User: The target is a nuclear transport factor 2 family protein from Hydrogenophaga.

Target sequence: MTPLEHARELIERFIRAVNNGDADAAQRCLTPDVQLVFPGPTRFQRVADFLALSGPRYQRVAYTYGAMELAQSHQGHTVVFAQGTVSGVFANDQAFDGVRYIDRFDIDNGLIASKEVWSDMADRMRRLGV

Starting antibody Fv, numbered sequentially along its heavy (HC) and light (LC) chains: VH: QITLKESGPTLVKPTQTLTLTCTFSGFSFDKIYQGVSWIRQPPGKALEWLASIFRKDKKDYNPSLKSRLTVTKDTSKNQVVLTMTNMDPVDTATYYCARGVQFTPDYWGQGTLVTVSS VL: DIQMTQSPSSLSTSVGDRVTITCRASQDVLIGLAWYQQKPGKAPKLLIYDASNLESGVASRFSGSGSGTDFTFTISSLQPEDVATYFCQQAGRKHPTFGQGTKLEIK

Here is the predicted structure of the unmutated complex.
Amino acid sequence: MTPLEHARELIERFIRAVNNGDADAAQRCLTPDVQLVFPGPTRFQRVADFLALSGPRYQRVAYTYGAMELAQSHQGHTVVFAQGTVSGVFANDQAFDGVRYIDRFDIDNGLIASKEVWSDMADRMRRLGV
Amino acid sequence: QITLKESGPTLVKPTQTLTLTCTFSGFSFDKIYQGVSWIRQPPGKALEWLASIFRKDKKDYNPSLKSRLTVTKDTSKNQVVLTMTNMDPVDTATYYCARGVQFTPDYWGQGTLVTVSS
Amino acid sequence: DIQMTQSPSSLSTSVGDRVTITCRASQDVLIGLAWYQQKPGKAPKLLIYDASNLESGVASRFSGSGSGTDFTFTISSLQPEDVATYFCQQAGRKHPTFGQGTKLEIK
């Protein structure tokens, strides 16, 4: 497999575990000192902490990626930019679709060393009164 | 490895209460979004969702059957129990339990045929 | 209840052919649509979730697309082991509902 194919498989395994609420499986995709950075910014090292905060927001949530672009970092990390959308249903029964996001992944030795998220979610929640 | 298995009576008389037990392994109720669903399939017909149970005892029922259904779990035994009251011959079906993520069953038991007849 | 209507109800085609099955929801289910394979006497097997995502361990000849109310399931090159009944299921709204199935046979 090419470097991009390896990175894609890793990232897709990670997001599937997150979508399944499987914090342990998701954590195994990450380096021990990982930084998971969400809008705010809000920072986590443990997927379980992110899911505990974000999970009650939704009845259903699915994160999907479309295009992924391989890039080079200044200091030898593989970087992947992944564009995607979030769809689902908020806890108050309001549906949402097509919430845009882009993630930057830094990959080190076949594991995710950092993930930083930019998304339209806060704007969508504000417009829907959620 | 995730497995689920349905157990209970295979023959029930009309008006009786059906109790089915789902015994599972390879997962637990400590993960958000994951739960166990009961789904039935009458012979030659479409699948019909009955009930789901998630962590913190969150339950959802098929609205058309809600008055007849109760789902419970015993996490110490890795079991989910479905109770369905006032059985009728139209309730004859194969009953499945399945592990699901956000209402999408991904691992199914083998199913158990329950026949309702006098 | 959200009704799921599959088309066709049965299909007979040759090994190597492309197979297309459609599923229509009576209401918008977003991308919350799954496809299952069921062989006689067996439980359903999940193939596709969230309209287009391939379940782990499922062959790449299976694919799905669509959103909202109209969804398509495709087998790019039919294999003998693909003889089965295929169901769609919406998970985009509360209270999942299933299509009545498409029986797939080989000529």

Expert: Every structure and outcome here is a computed prediction, not a measurement.

User: Suppose HC I32Q and HC Q34R are introduced together. What happens to binding?

Expert: The starting design has no reliable placement on the target, so neither old residue has assignable contacts. Predicted binding weakens. The variant is not reliably placed either, leaving the cause unclear, and the start remains the running best.

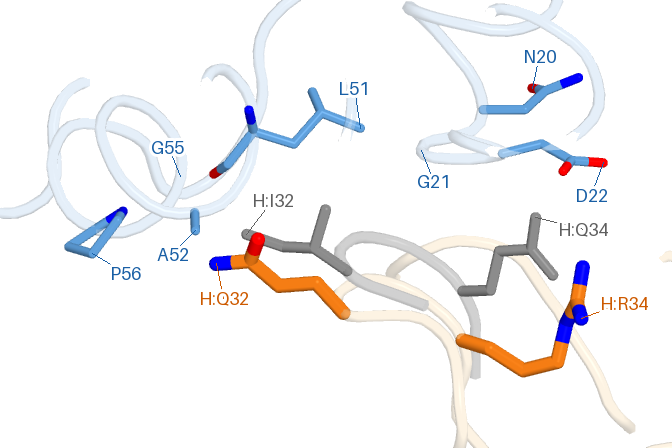
HC I32Q and HC Q34R near target N20, G21, L51 and G55, with old side chains gray, new ones orange and target residues blue. Here and below, any dashes link polar atoms that lie close in one sampled model; the text counts only contacts that most of the models share.

User: Is HC Y33L predicted to improve on the running best?

Expert: What HC Y33 touches at this stage is likewise unknown. No, the prediction is a step backward. Leucine removes an aromatic ring and its hydroxyl, but the docking remains too uncertain to say why that matters.

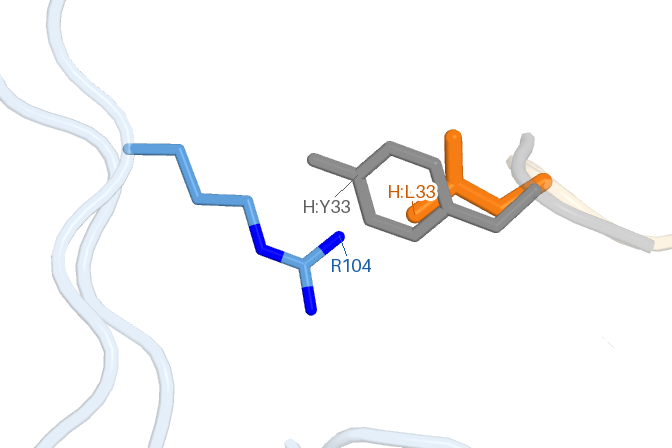
HC Y33L with target R104, the old binder overlaid on the new pose.

User: Characterise the outcome of HC K31H with LC K94S.

Expert: Neither lysine has a known partner in the starting design. Modelled binding is impaired. Both swaps remove positive charge, but with no trustworthy complex and both made at once, neither can be blamed.

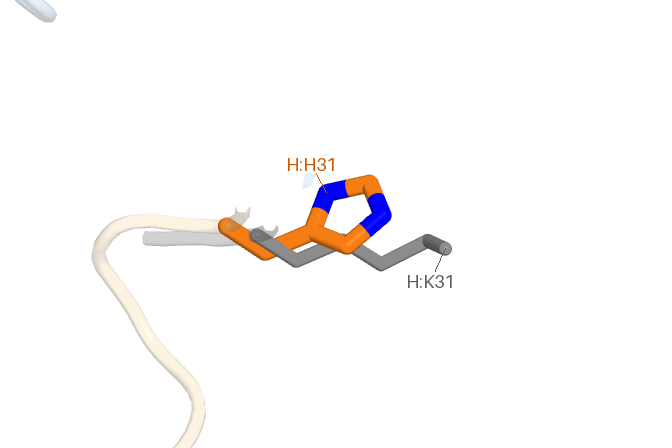
HC K31H, with the old binder overlaid on the new pose and no target residue near enough to draw.

User: Give me a call on LC G92L: keep, cut, or indifferent?

Expert: LC G92, in CDR-L3, has no side chain and no established contacts. Keep; predicted binding improves greatly, making this the running best. The antibody now takes a definite position, with LC L92 against target V89. Leucine probably supplies a hydrophobic anchor on that strand, and replacing glycine may also steady the loop.

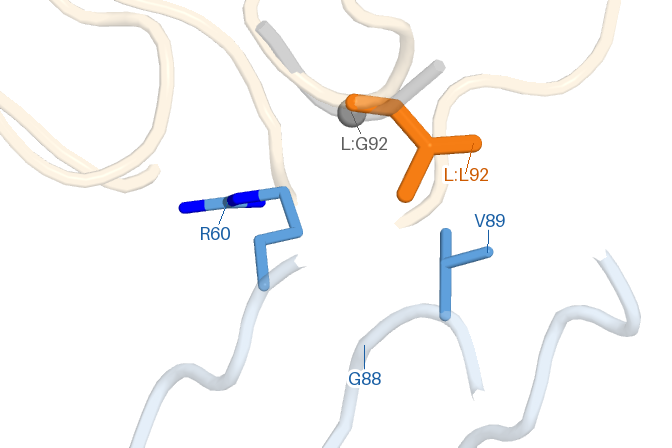
LC G92L with target R60, G88 and V89.

User: Which direction does affinity move with LC Y49W?

Expert: LC Y49, a framework residue, rests against R16 on a target helix. Predicted affinity moves downward. Tryptophan still meets R16, and HC K31 gains packing against target D22, so the contacts do not explain the drop. The larger ring may simply fit less well.

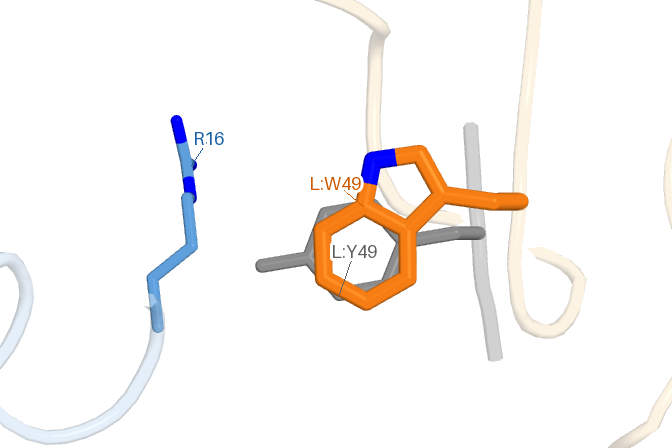
LC Y49W with target R16.

User: Suppose HC K31N is introduced. What happens?

Expert: In the running best, HC K31 of CDR-H1 forms a salt bridge with D22 in a target loop. Binding is expected to weaken sharply. Asparagine instead touches target G21 and hydrogen-bonds to its backbone, while HC Y33 also settles against G21. These neutral contacts apparently cannot replace the charge pair.

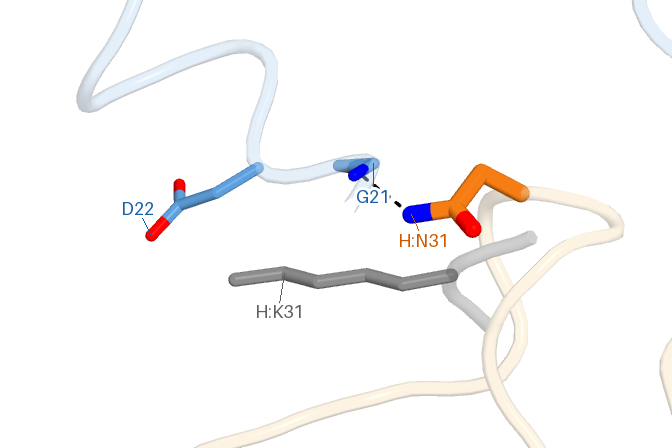
HC K31N with target G21 and D22.

User: Is HC V101N with LC L30M predicted to be an improvement?

Expert: HC V101 in CDR-H3 lies against target N20, and LC L30 in CDR-L1 against target D97. No, it is a large predicted step backward. The asparagine keeps the N20 contact and adds a hydrogen bond to it, the methionine reaches target F96 as well as D97, and HC K31 gains packing on target D22. Burying a polar amide may cost more in lost hydration than its hydrogen bond repays, although the flexible methionine could also be responsible.

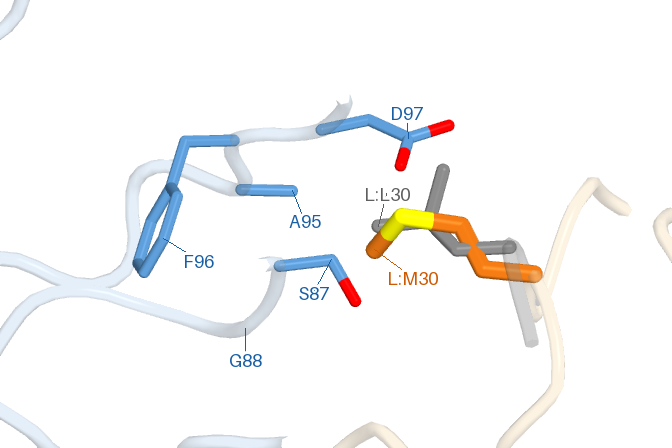
LC L30M with target A95, F96 and D97.

User: Characterise the outcome of HC I32Y.

Expert: HC I32, in CDR-H1, touches target G55. Modelled binding improves, and this variant becomes the running best. Tyrosine spreads across target L51, G55 and P56. Because glycine leaves the helix surface open, a broad, flat ring probably covers it better than branched isoleucine does.

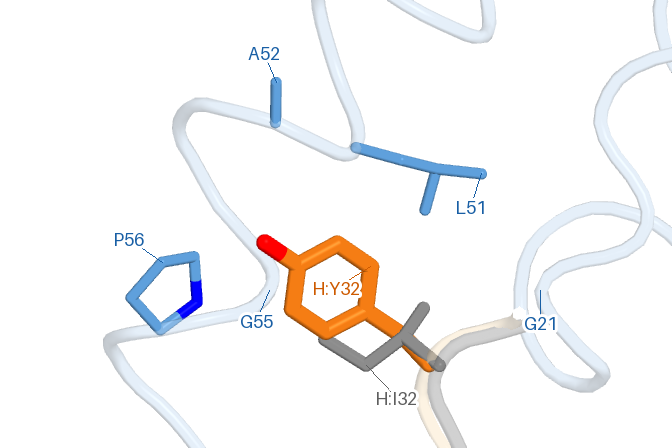
HC I32Y with target L51, A52, G55 and P56.

User: Keep, cut, or indifferent on HC G100R with HC Q102N?

Expert: Both sit in CDR-H3. HC G100 has no lasting target contact. HC Q102 hydrogen-bonds to the backbones of target N19 and V61, leans on target R60 and bonds to it through its own backbone. Cut; predicted binding is far worse. Asparagine retains those interactions, arginine finds no stable partner, and HC Y33 gains contact with target G21 and Y58, so no lost contact explains it. Arginine might strain the loop, or the shorter amide might bond with poorer geometry.

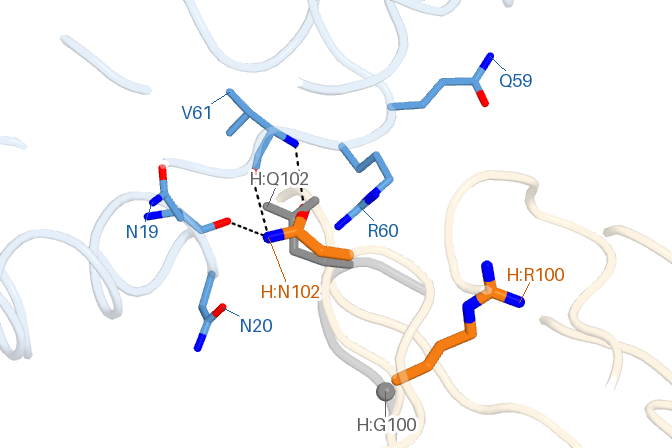
HC G100R and HC Q102N with target N19, N20, R60 and V61.

User: Which way does affinity move with LC E55Q?

Expert: LC E55, in CDR-L2, makes a salt bridge with target R16. Computed affinity goes down. Glutamine is similar in size but neutral, and holds no consistent contact, which suggests that the charge is what counts here.

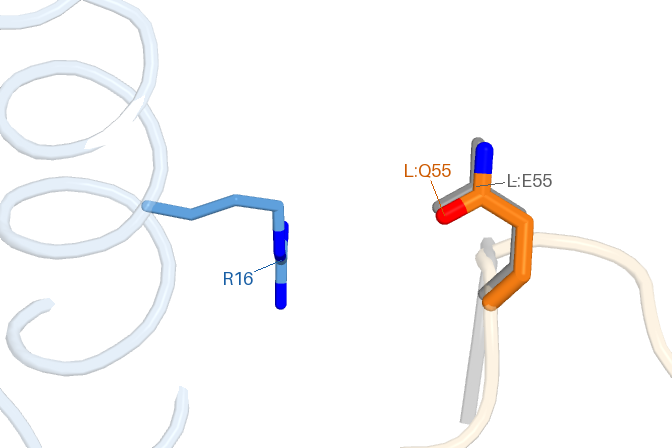
LC E55Q with target R16.

User: Suppose HC F54Q is introduced. What happens to binding?

Expert: HC F54, in CDR-H2, does not engage the target persistently. Little change is predicted, and the running best stays as it is. Glutamine does not engage it either, so the position probably contributes little directly.

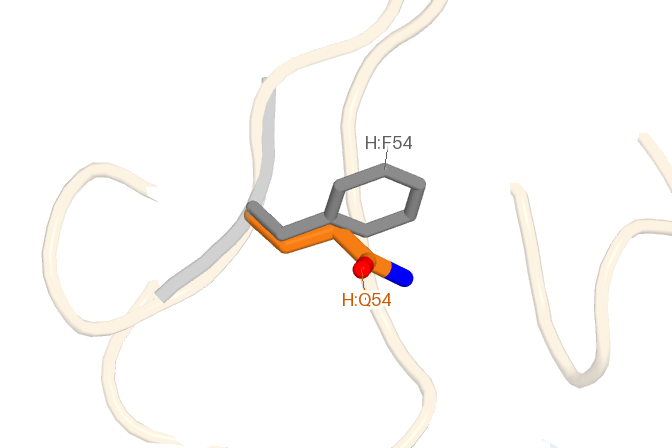
HC F54Q, with no target residue close enough to show.

User: Is HC Q102G predicted to improve on the running best?

Expert: HC Q102 ties CDR-H3 to target N19, R60 and V61. No, predicted binding falls steeply. The antibody no longer docks reliably. Glycine removes the side chain bridging the target's helix and strand and likely loosens the loop, consistent with this glutamine being a central anchor.

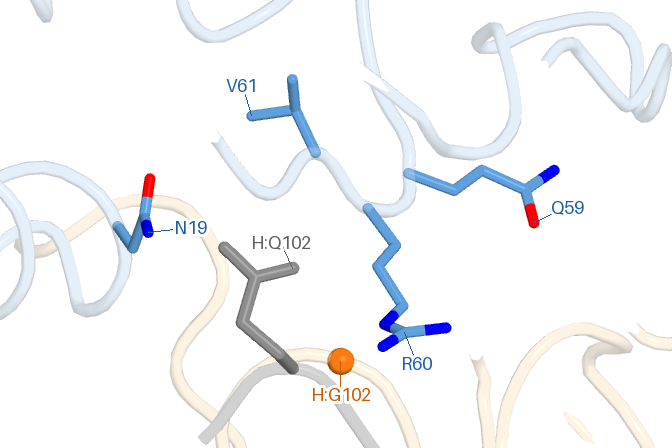
HC Q102G with target N19, Q59, R60 and V61.

User: Characterise the outcome of LC L92W.

Expert: LC L92 sits against target V89. Modelled binding is severely impaired. Tryptophan contacts target S87, G88 and A95 instead, and the backbone of HC Q102 loses its hydrogen bond to target R60. The ring seems too bulky for the spot leucine fills, disturbing the neighbouring interface.

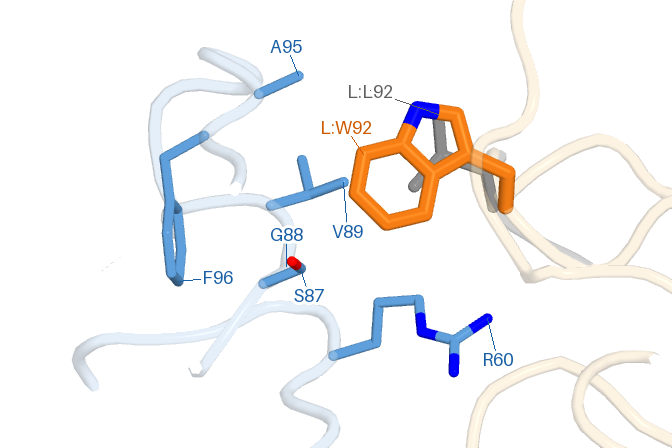
LC L92W with target R60, S87, G88, V89 and A95.

User: Give me a call on HC F54Q with LC P96L: keep, cut, or indifferent?

Expert: Neither HC F54 nor LC P96, in CDR-L3, stays in contact with the target. Keep; predicted binding improves, and both swaps enter the running best. Neither new residue holds a target contact, but HC Q102 now also presses against target V61. Since HC F54Q alone changes little, LC P96L probably drives the gain, by itself or in combination, perhaps by reshaping CDR-L3 and shifting CDR-H3.

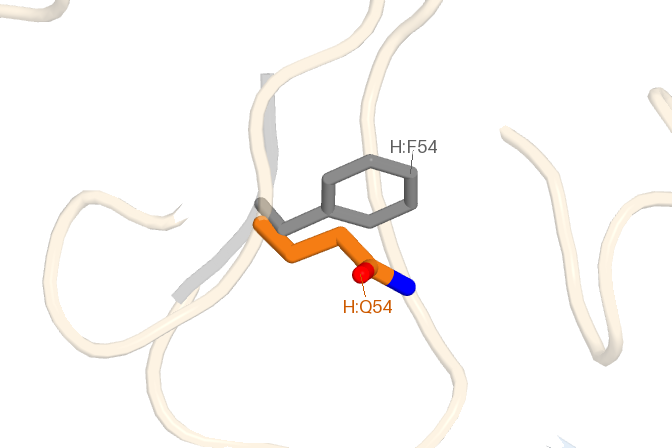
HC F54Q in the paired variant, with no target residue near enough to draw.

User: Which design is best overall?

Expert: The one carrying HC I32Y, HC F54Q, LC G92L and LC P96L, which is predicted to bind far better than the start.

Its sequence: VH: QITLKESGPTLVKPTQTLTLTCTFSGFSFDKYYQGVSWIRQPPGKALEWLASIQRKDKKDYNPSLKSRLTVTKDTSKNQVVLTMTNMDPVDTATYYCARGVQFTPDYWGQGTLVTVSS VL: DIQMTQSPSSLSTSVGDRVTITCRASQDVLIGLAWYQQKPGKAPKLLIYDASNLESGVASRFSGSGSGTDFTFTISSLQPEDVATYFCQQALRKHLTFGQGTKLEIK

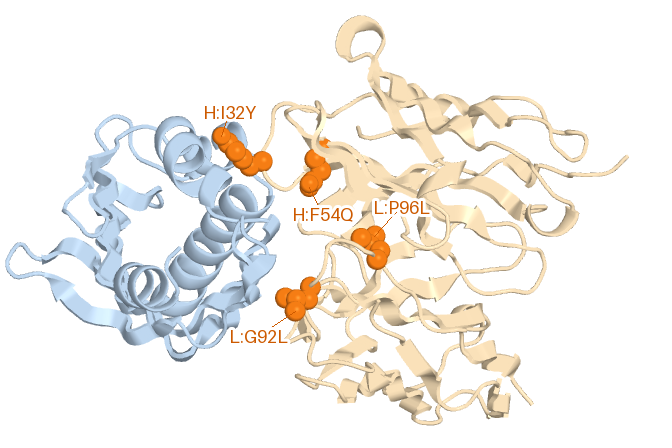
The whole final complex, with the target pale blue, the binder pale orange and side chains that differ from the start as orange spheres.

User: What does this target want from a binder?

Expert: The predictions favor a medium-sized hydrophobic side chain at LC 92, against target G88 and V89; tyrosine at HC 32, across target L51, A52, G55 and P56; and glutamine at HC 102, linking target N19, R60 and V61. Leucine at LC 96 appears to help indirectly.

They also favor complementary charges: an acid at LC 55 for target R16, with tyrosine alongside at LC 49, and lysine at HC 31, although its bridge to target D22 is not among the final design's contacts. LC D50 and LC R93 pair with target R60 and D93 respectively, but no variant tests them.

The predictions argue against tryptophan at LC 49 or LC 92, glycine at LC 92 or HC 102, and neutralising HC K31 or LC E55. Extra contacts alone do not ensure better predicted binding; size and charge have to suit the site.